# Mutating a nanobody against an OmpA family protein

The target was a bacterial OmpA family protein: MELGLAGAKLTSSEIYTQLKASGHVSIYGIYFDFDKADIKPESEPTLREIAKFLKENPHIKLYVVGHTDNVGKLEYNMELSRRRAEAVVRELTEKYGISKDRLRAFGVGPLAPVSSNSTEEGRAKNRRVELVEQ

The starting binder was a nanobody (VHH), numbered here sequentially along its chain: QVKLEESGGGLVQAGGSLRLSCAASGRTDLILAVGWFRQTPGKERELVAAIIFIGGRPHYADSVKGRFTISRDNAKSTVYLQMNSLKPEDTAVYYCAANDKRTSTLYWGPGTQVTVSS

Folding the sequences together gives this model.
């Protein structure tokens, strides 16, 4: 399922600002097909900005946390979210040269909704990758 | 492995309060998140509240926002659910679940009954 979120383009400066203000930032510009953990090419602009942020801030370490909506089995979504987060870490380390020791991947499935799962709009907001400062 | 045990359930009048506890033992260093779920007969378990240890932010179902509060005591490896302004609709078996940060495996407690009378 592709997810596009209206709003300002995500930049390395915006990532810095949100991480320093609250310790986390939700990322909506990383795309996966339904039931897949492979990162779609449309995600490259967002991944570049994350990599730029990490290169500009060499002492920052991040958790990369996968989230789903509540559709489907709980245990399956726990695993899918973990695999998606792992794919993001793998892309950043292998394609963009970020050190592996700066990134840890986790999945929490539908356990941390930011919006109601009773509407598609809310479910779309819950389907996200989150960066959390270590 | 992680073992979870709920306590604090019981019978309460509508408008009353209960505090549920989810005590964790074993490899509690592996817990990434704890969630409270509830289940009524014939329905699937629904998420009520959760706390993700990374970042420490609580999350709530719409039906309980403003009435329930989830909190954590790291020293006791215990997560609490304070349930205020209880309604008959809150009657259910309440389960805590914790995920293993390495594998995303969920561990479940045995559940505790909450019954809210009118």
């Amino acid at each position: 399922m592709e997810l596009g979120l209206a709003g300002a383009k995500l930049t390395s400066s915006e990532i810095y600002t949100q991480l320093k203000a609250s310790g986390h930032v939700s990322i909506y510009g990383i795309y996966f097909d339904f039931d897949k953990a492979d990162i779609k090419p449309e995600s490259e602009p967002t991944l570049r900005e994350i990599a730029k942020f990490l290169k500009e801030n060499p002492h920052i370490k991040l958790y990369v946390v996968g989230h789903t909506d509540n559709v489907g089995k709980l245990e399956y979504n726990m695993e899918l979210s973990r695999r998606r987060a792992e794919a993001v870490v793998r892309e950043l380390t292998e394609k963009y040269g970020i050190s592996k020791d700066r990134l840890r991947a986790f999945g929490v499935g539908p356990l941390a909704p930011v919006s109601s799962n009773s509407t598609e709009e809310g479910r779309a907001k819950n389907r996200r990758v989150e960066l959390v400062e270590q | 492995q992680v073992k979870l045990e709920e306590s604090g359930g019981g019978l309460v009048q509508a408008g009353g309060s209960l505090r549920l506890s989810c005590a964790a033992s074993g490899r509690t260093d592996l817990i990434l998140a704890v969630g409270w779920f509830r289940q009524t007969p014939g329905k699937e378990r629904e998420l009520v509240a959760a706390i993700i240890f990374i970042g420490g932010r609580p999350h709530y179902a719409d039906s309980v926002k403003g009435r329930f509060t989830i909190s954590r005591d790291n020293a006791k490896s215990t997560v609490y659910l304070q349930m205020n302004s209880l309604k008959p609709e809150d009657t259910a078996v309440y389960y805590c679940a914790a995920n293993d940060k390495r594998t995303s495996t969920l561990y479940w407690g045995p559940g505790t009954q909450v019954t809210v009378s009118s």

All structures and binding outcomes described here came from computation, and none was measured.

## 1. Ile52→Leu

The first variant, Ile52→Leu in the binder's CDR2, ranked about the same as the starting design. Ile52 lay against Val108 and Ala112 in a target loop, and leucine, a hydrophobic side chain of the same size, reached the same residues.

Elsewhere, the binder's Ala50 left the target's Leu111, its Ile54 left the target's Phe106, and its Ser104 lost a hydrogen bond to the backbone of the target's Met78. Those losses carried no evident cost, and the starting sequence remained the working design.

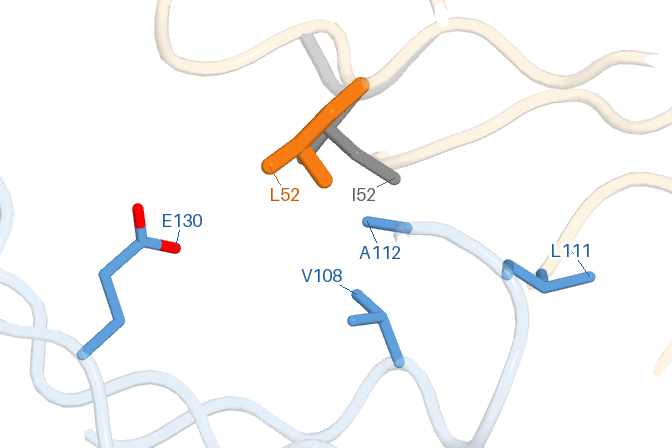
Ile52→Leu beside the target's Val108, Leu111, Ala112 and Glu130, with the old side chain in gray, the new one in orange and target residues in blue. These views use one predicted model apiece and draw its polar contacts as dashes; some don't hold up in repeat predictions, and the text doesn't count them.

## 2. Ile54→Thr

Ile54→Thr, also in CDR2, was predicted to impair binding severely. Isoleucine had rested on Tyr63, Phe106 and Val132, a largely hydrophobic patch on the target's strands. With threonine, the complex could not be modelled with confidence, so there were no new contacts to interpret.

Threonine shares isoleucine's branched shape but is smaller and carries a hydroxyl group. The patch probably needed a fuller, nonpolar partner, and Ile54 was kept.

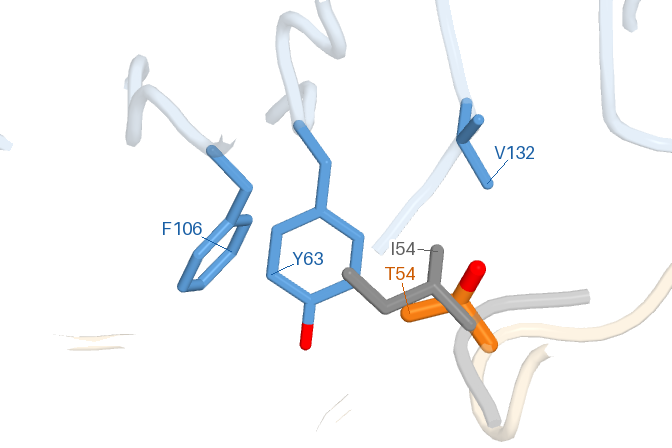
Ile54→Thr with the target's Tyr63, Phe106 and Val132.

## 3. Arg102→Asp

Predicted affinity was higher with Arg102→Asp in CDR3. Both the old and the new side chain only grazed Arg82 on the target's helix, so close packing did not account for the gain.

Charge offered a plausible reason, since it acts beyond touching distance. The mutation replaced a positive group near a positive target residue with a negative one, which could have turned repulsion into attraction. This variant became the working design.

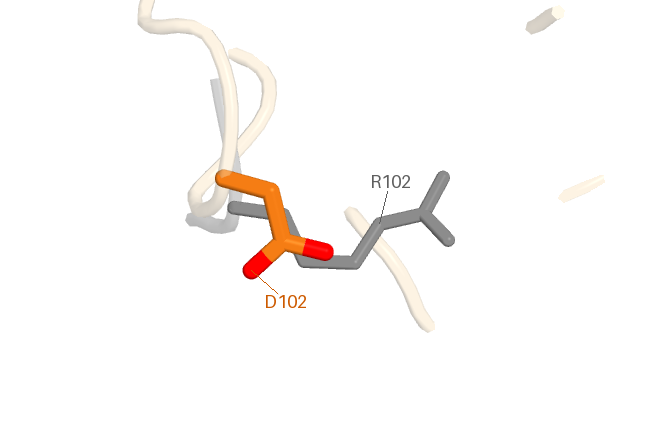
Arg102→Asp, with no target residue near enough to be drawn.

## 4. Pro58→Ala

The CDR2 mutation Pro58→Ala ranked better than the working design. Neither proline nor alanine made lasting contact with the target, and the binder's neighbouring Arg57 actually lost its hydrogen bond to the target's His24.

The contacts therefore left the gain unexplained. Proline restricts the backbone, and removing it may have let this stretch settle more comfortably. Ala58 was carried forward alongside Asp102.

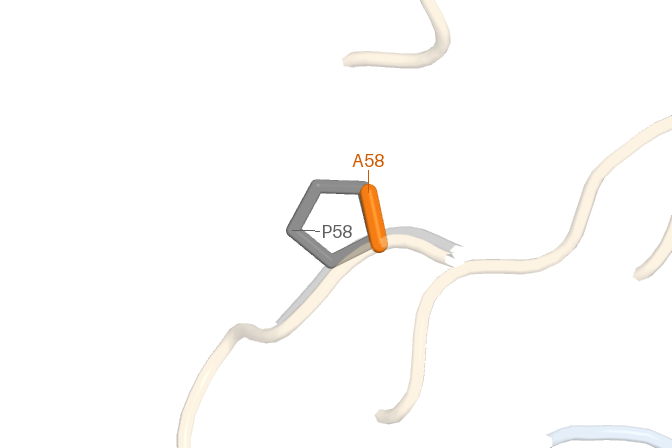
Pro58→Ala, which lay too far from the target for any of its residues to be shown.

## 5. Ser104→Ala

Ser104→Ala in CDR3 left predicted affinity essentially unchanged. Serine sat against Met78 and Arg82 on the target's helix, forming hydrogen bonds with the backbone of the former and with the latter. Alanine kept the packing against both but lost the hydrogen bonds.

Such bonds can add little overall, because the same groups could otherwise bond to water. A snug fit may have mattered more here than the hydroxyl group. The working design retained Ser104.

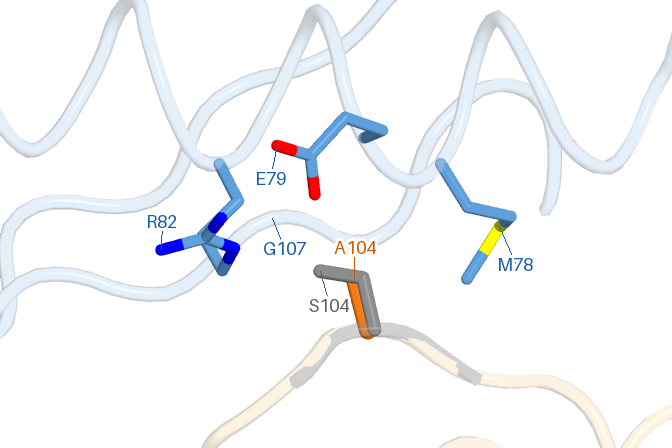
Ser104→Ala near the target's Met78, Glu79, Arg82 and Gly107.

## 6. Thr103→Asp

Thr103→Asp, in the same loop, was expected to reduce affinity. Threonine only brushed the target's Glu79 and Arg82, and aspartate did the same, so the contacts gave no clear cause.

With both an acidic and a basic residue nearby, a new negative charge had no obvious advantage, and threonine may have been better at supporting the shape of CDR3. The benefit of aspartate at position 102 did not extend to its neighbour, and Thr103 stayed.

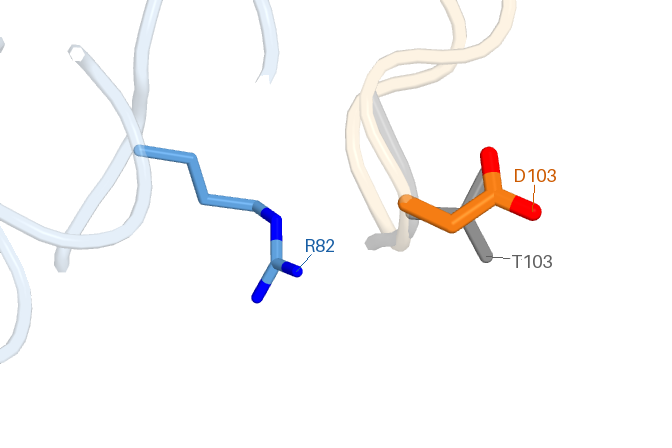
Thr103→Asp and the target's Arg82.

## 7. Asp102→Thr

The variant carrying Asp102→Thr ranked worse. In the model of the current working design, the binder's Asp102 formed a salt bridge with Arg104 on a target strand. Threonine, which is neutral, made no consistent contact with the target.

Aspartate had now outranked both a positive and a neutral residue at this position. That suggested the negative charge was useful in itself, beyond simply removing the original arginine. Asp102 was retained.

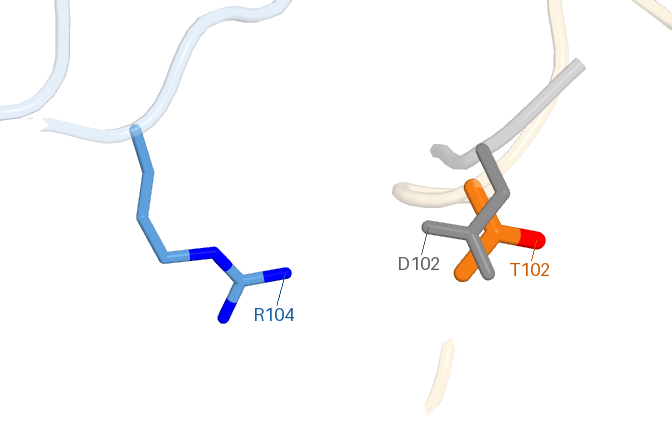
Asp102→Thr beside the target's Arg104.

## 8. Ser104→Pro

With Ser104→Pro, predicted affinity was far lower. Proline lost serine's hydrogen bonds and lay against the target's Met78 and Glu79 instead of Met78 and Arg82. Farther away, the binder's Ile52 came off the target's Val108.

Alanine had given up the same hydrogen bonds without a penalty, so their loss was unlikely to be the main cause. More probably, proline's ring crowded the helix or bent CDR3 out of its preferred shape. The mutation was discarded.

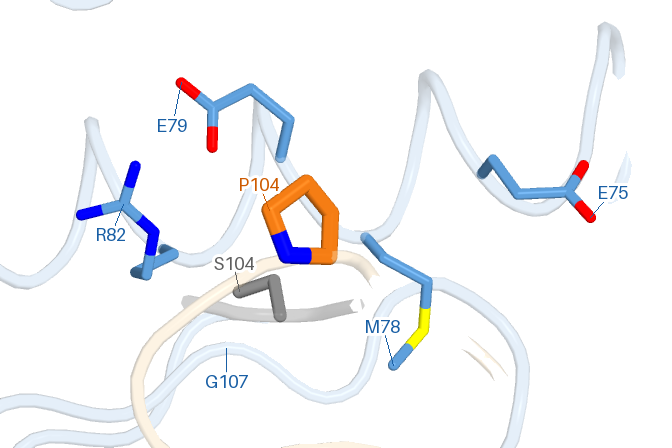
Ser104→Pro among the target's Glu75, Met78, Glu79, Arg82 and Gly107.

## 9. Ser104→Leu

Ser104→Leu also ranked far worse than the working design. Whereas serine had fitted against the target's Met78 and Arg82, the leucine variant yielded no reliable bound structure.

Leucine might seem a natural partner for a methionine, but it needs room. Serine and alanine were accepted here while proline and leucine were not, which pointed to a tight space suited to a small side chain. Serine stayed in place.

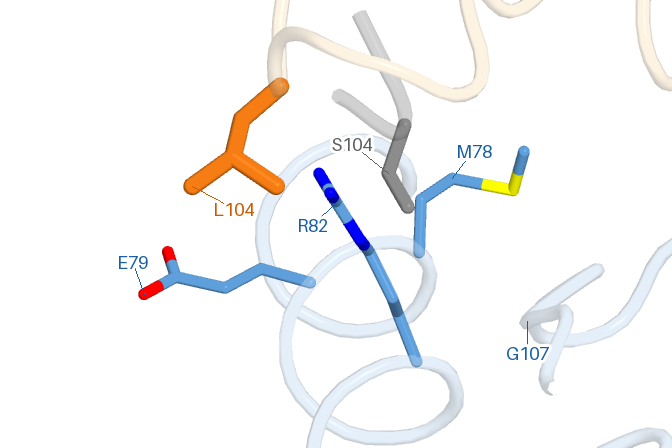
Ser104→Leu with the target's Met78, Glu79, Arg82 and Gly107.

## 10. Arg57→Pro

Back in CDR2, Arg57→Pro was predicted to impair binding. Arginine had leaned on the target's His24 and formed a salt bridge with its Glu130. Proline held no contact with the target, and the binder's Ser104 also lost its hydrogen bond to the target's Arg82.

A long, positive side chain apparently suited the reach to this acidic strand residue. Proline changes the backbone as well, however, so the penalty could not be assigned to the salt bridge alone. Arg57 was kept.

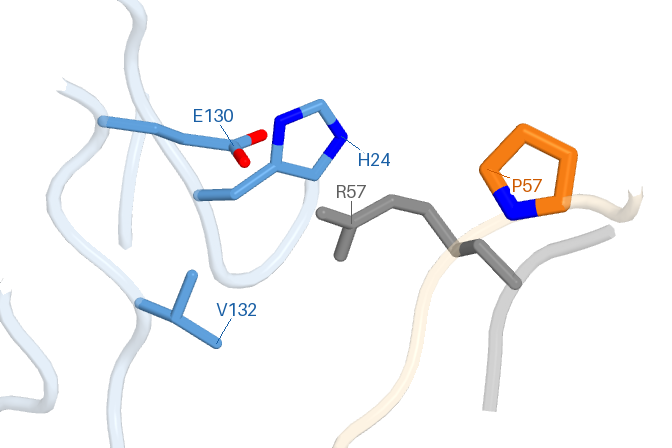
Arg57→Pro near the target's His24, Glu130 and Val132.

## 11. Gly55→Asp

The CDR2 mutation Gly55→Asp was expected to enhance affinity. Glycine had made no stable contact, while aspartate placed a negative charge close to the target's Glu130, an arrangement that is normally unfavorable. Meanwhile, the binder's Arg57 regained its hydrogen bond to the target's His24, and Ile52 slipped off the target's Val108.

Aspartate's own contact did not explain the gain. It may have acted indirectly, by steadying the loop or helping to position Arg57. Asp55 joined Ala58 and Asp102 in the working design.

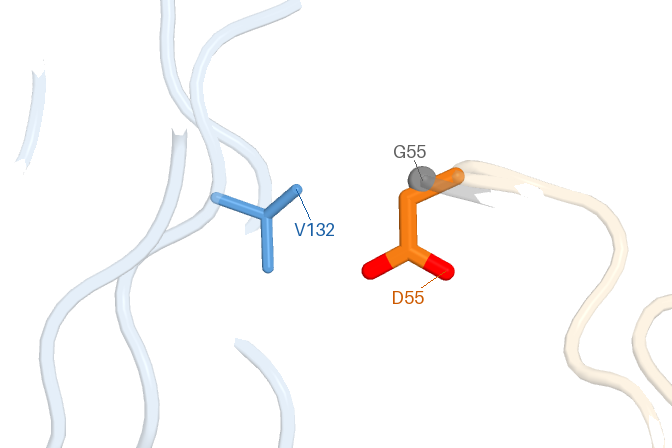
Gly55→Asp beside the target's Val132.

## 12. Asp55→Leu

Predicted affinity was lower after Asp55→Leu. Leucine removed the like charge near the target's Glu130 and packed against its Val132, both of which looked attractive locally.

The rest of the interface shifted, though. The binder's Ile52 moved from the target's Ala112 to Leu111, and its Trp108 gained a hydrogen bond to the target's Glu75. Along the target's loop, Val108 lost contact with the binder's Leu32, and the Pro113 backbone lost its hydrogen bond with the binder's His59. This rearrangement may have outweighed the new packing, and Asp55 remained.

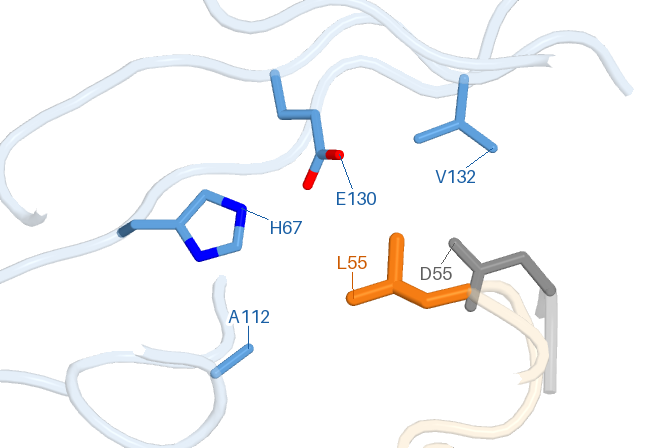
Asp55→Leu with the target's His67, Ala112, Glu130 and Val132.

## 13. Leu32→Glu

In CDR1, Leu32→Glu ranked worse. Leucine had covered the target's Phe106 and Val108, whereas glutamate touched only Phe106. The binder's His59 and Asp62 also lost their hydrogen bonds to the target's Pro113 backbone and Ser116, respectively.

There were offsetting changes: the binder's Ile52 reached Val108, Ser104 reached Glu79, Trp108 bonded to Glu75, and Asp55 moved away from Glu130. These evidently did not compensate, probably because a charged group is costly to hold against a hydrophobic surface. Leu32 was retained.

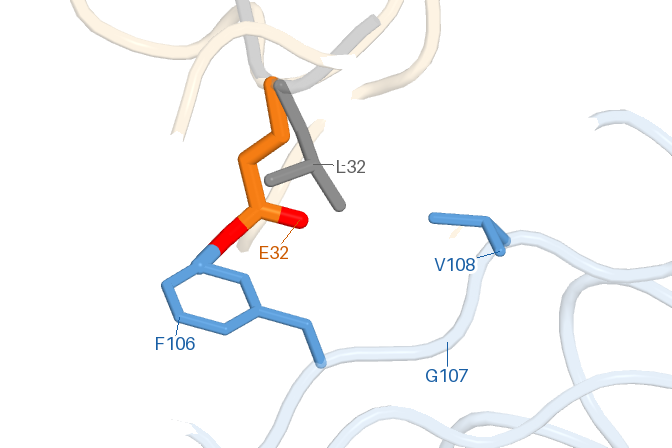
Leu32→Glu against the target's Phe106, Gly107 and Val108.

## 14. His59→Phe

His59→Phe in CDR2 was predicted to make little difference to binding. Histidine had rested on the target's Ala112 and formed a hydrogen bond with the backbone of Pro113. Phenylalanine could not make that bond, but its ring lay against both residues. The binder's Ile54 also regained contact with the target's Val132, and Asp55 was no longer close to Glu130.

Extra packing seemed to balance the lost polar contact. With no clear gain, the working design kept His59.

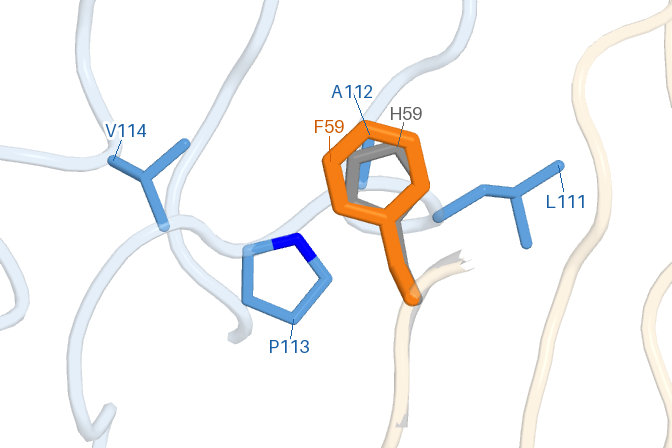
His59→Phe alongside the target's Leu111, Ala112, Pro113 and Val114.

## 15. Thr103→Ala

Thr103→Ala in CDR3 was expected to reduce affinity. Threonine had only skimmed the target's Arg82, and alanine had no persistent contact. Next to it, the binder's Ser104 lost its packing against Arg82 and its hydrogen bond to the target's Met78 backbone.

Both aspartate and alanine had fallen short of threonine despite its slight contact with the target. A plausible reading was that threonine helped hold CDR3 in place against the helix. It was kept.

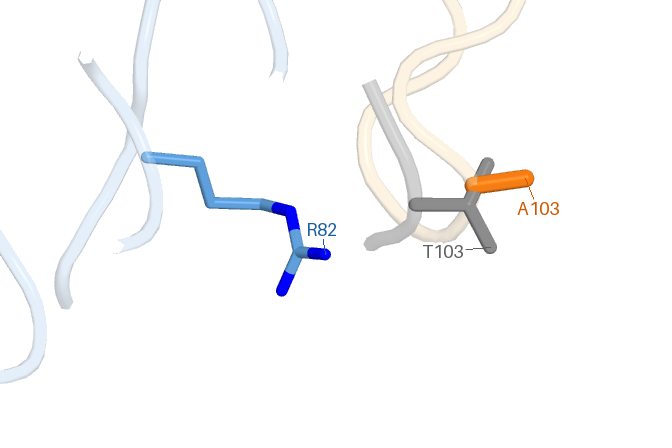
Thr103→Ala and the target's Arg82.

## The final design

The best design carried Gly55→Asp + Pro58→Ala + Arg102→Asp. It ranked far better than the starting nanobody, and its interface was predicted with confidence.

Its sequence was: QVKLEESGGGLVQAGGSLRLSCAASGRTDLILAVGWFRQTPGKERELVAAIIFIDGRAHYADSVKGRFTISRDNAKSTVYLQMNSLKPEDTAVYYCAANDKDTSTLYWGPGTQVTVSS

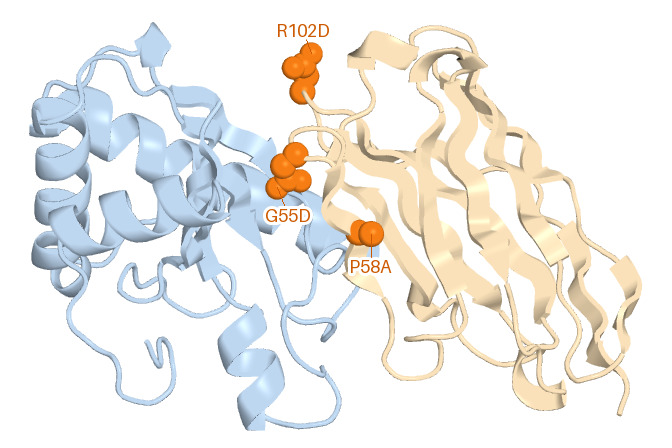
The whole final complex, with the target in pale blue, the binder in pale orange and the side chains that differ from the start as orange spheres.

## What this target wants from a binder

The predictions favored hydrophobic side chains over the target's strands and adjoining loop: the binder's Ile54 on Tyr63 and Phe106, and its Leu32 on Phe106 and Val108. Position 52 accepted isoleucine or leucine, and position 59 accepted histidine or phenylalanine. The binder's Phe37, Leu47, Ala50, Asn99, Leu106 and Trp108 covered much of the remaining site, including the target's Leu74, Met78 and Leu111, but were never mutated.

Complementary charges were favored at binder position 57, with arginine facing the target's Glu130, and at 102, with aspartate facing the target's Arg104. Against the helix, the models preferred serine or alanine at binder position 104 and threonine at 103. They also favored Asp55 and Ala58, perhaps through effects on the shape of CDR2.

The predictions argued against polar or charged replacements at binder positions 32 and 54, proline at 57, 58 or 104, and leucine at 55 or 104.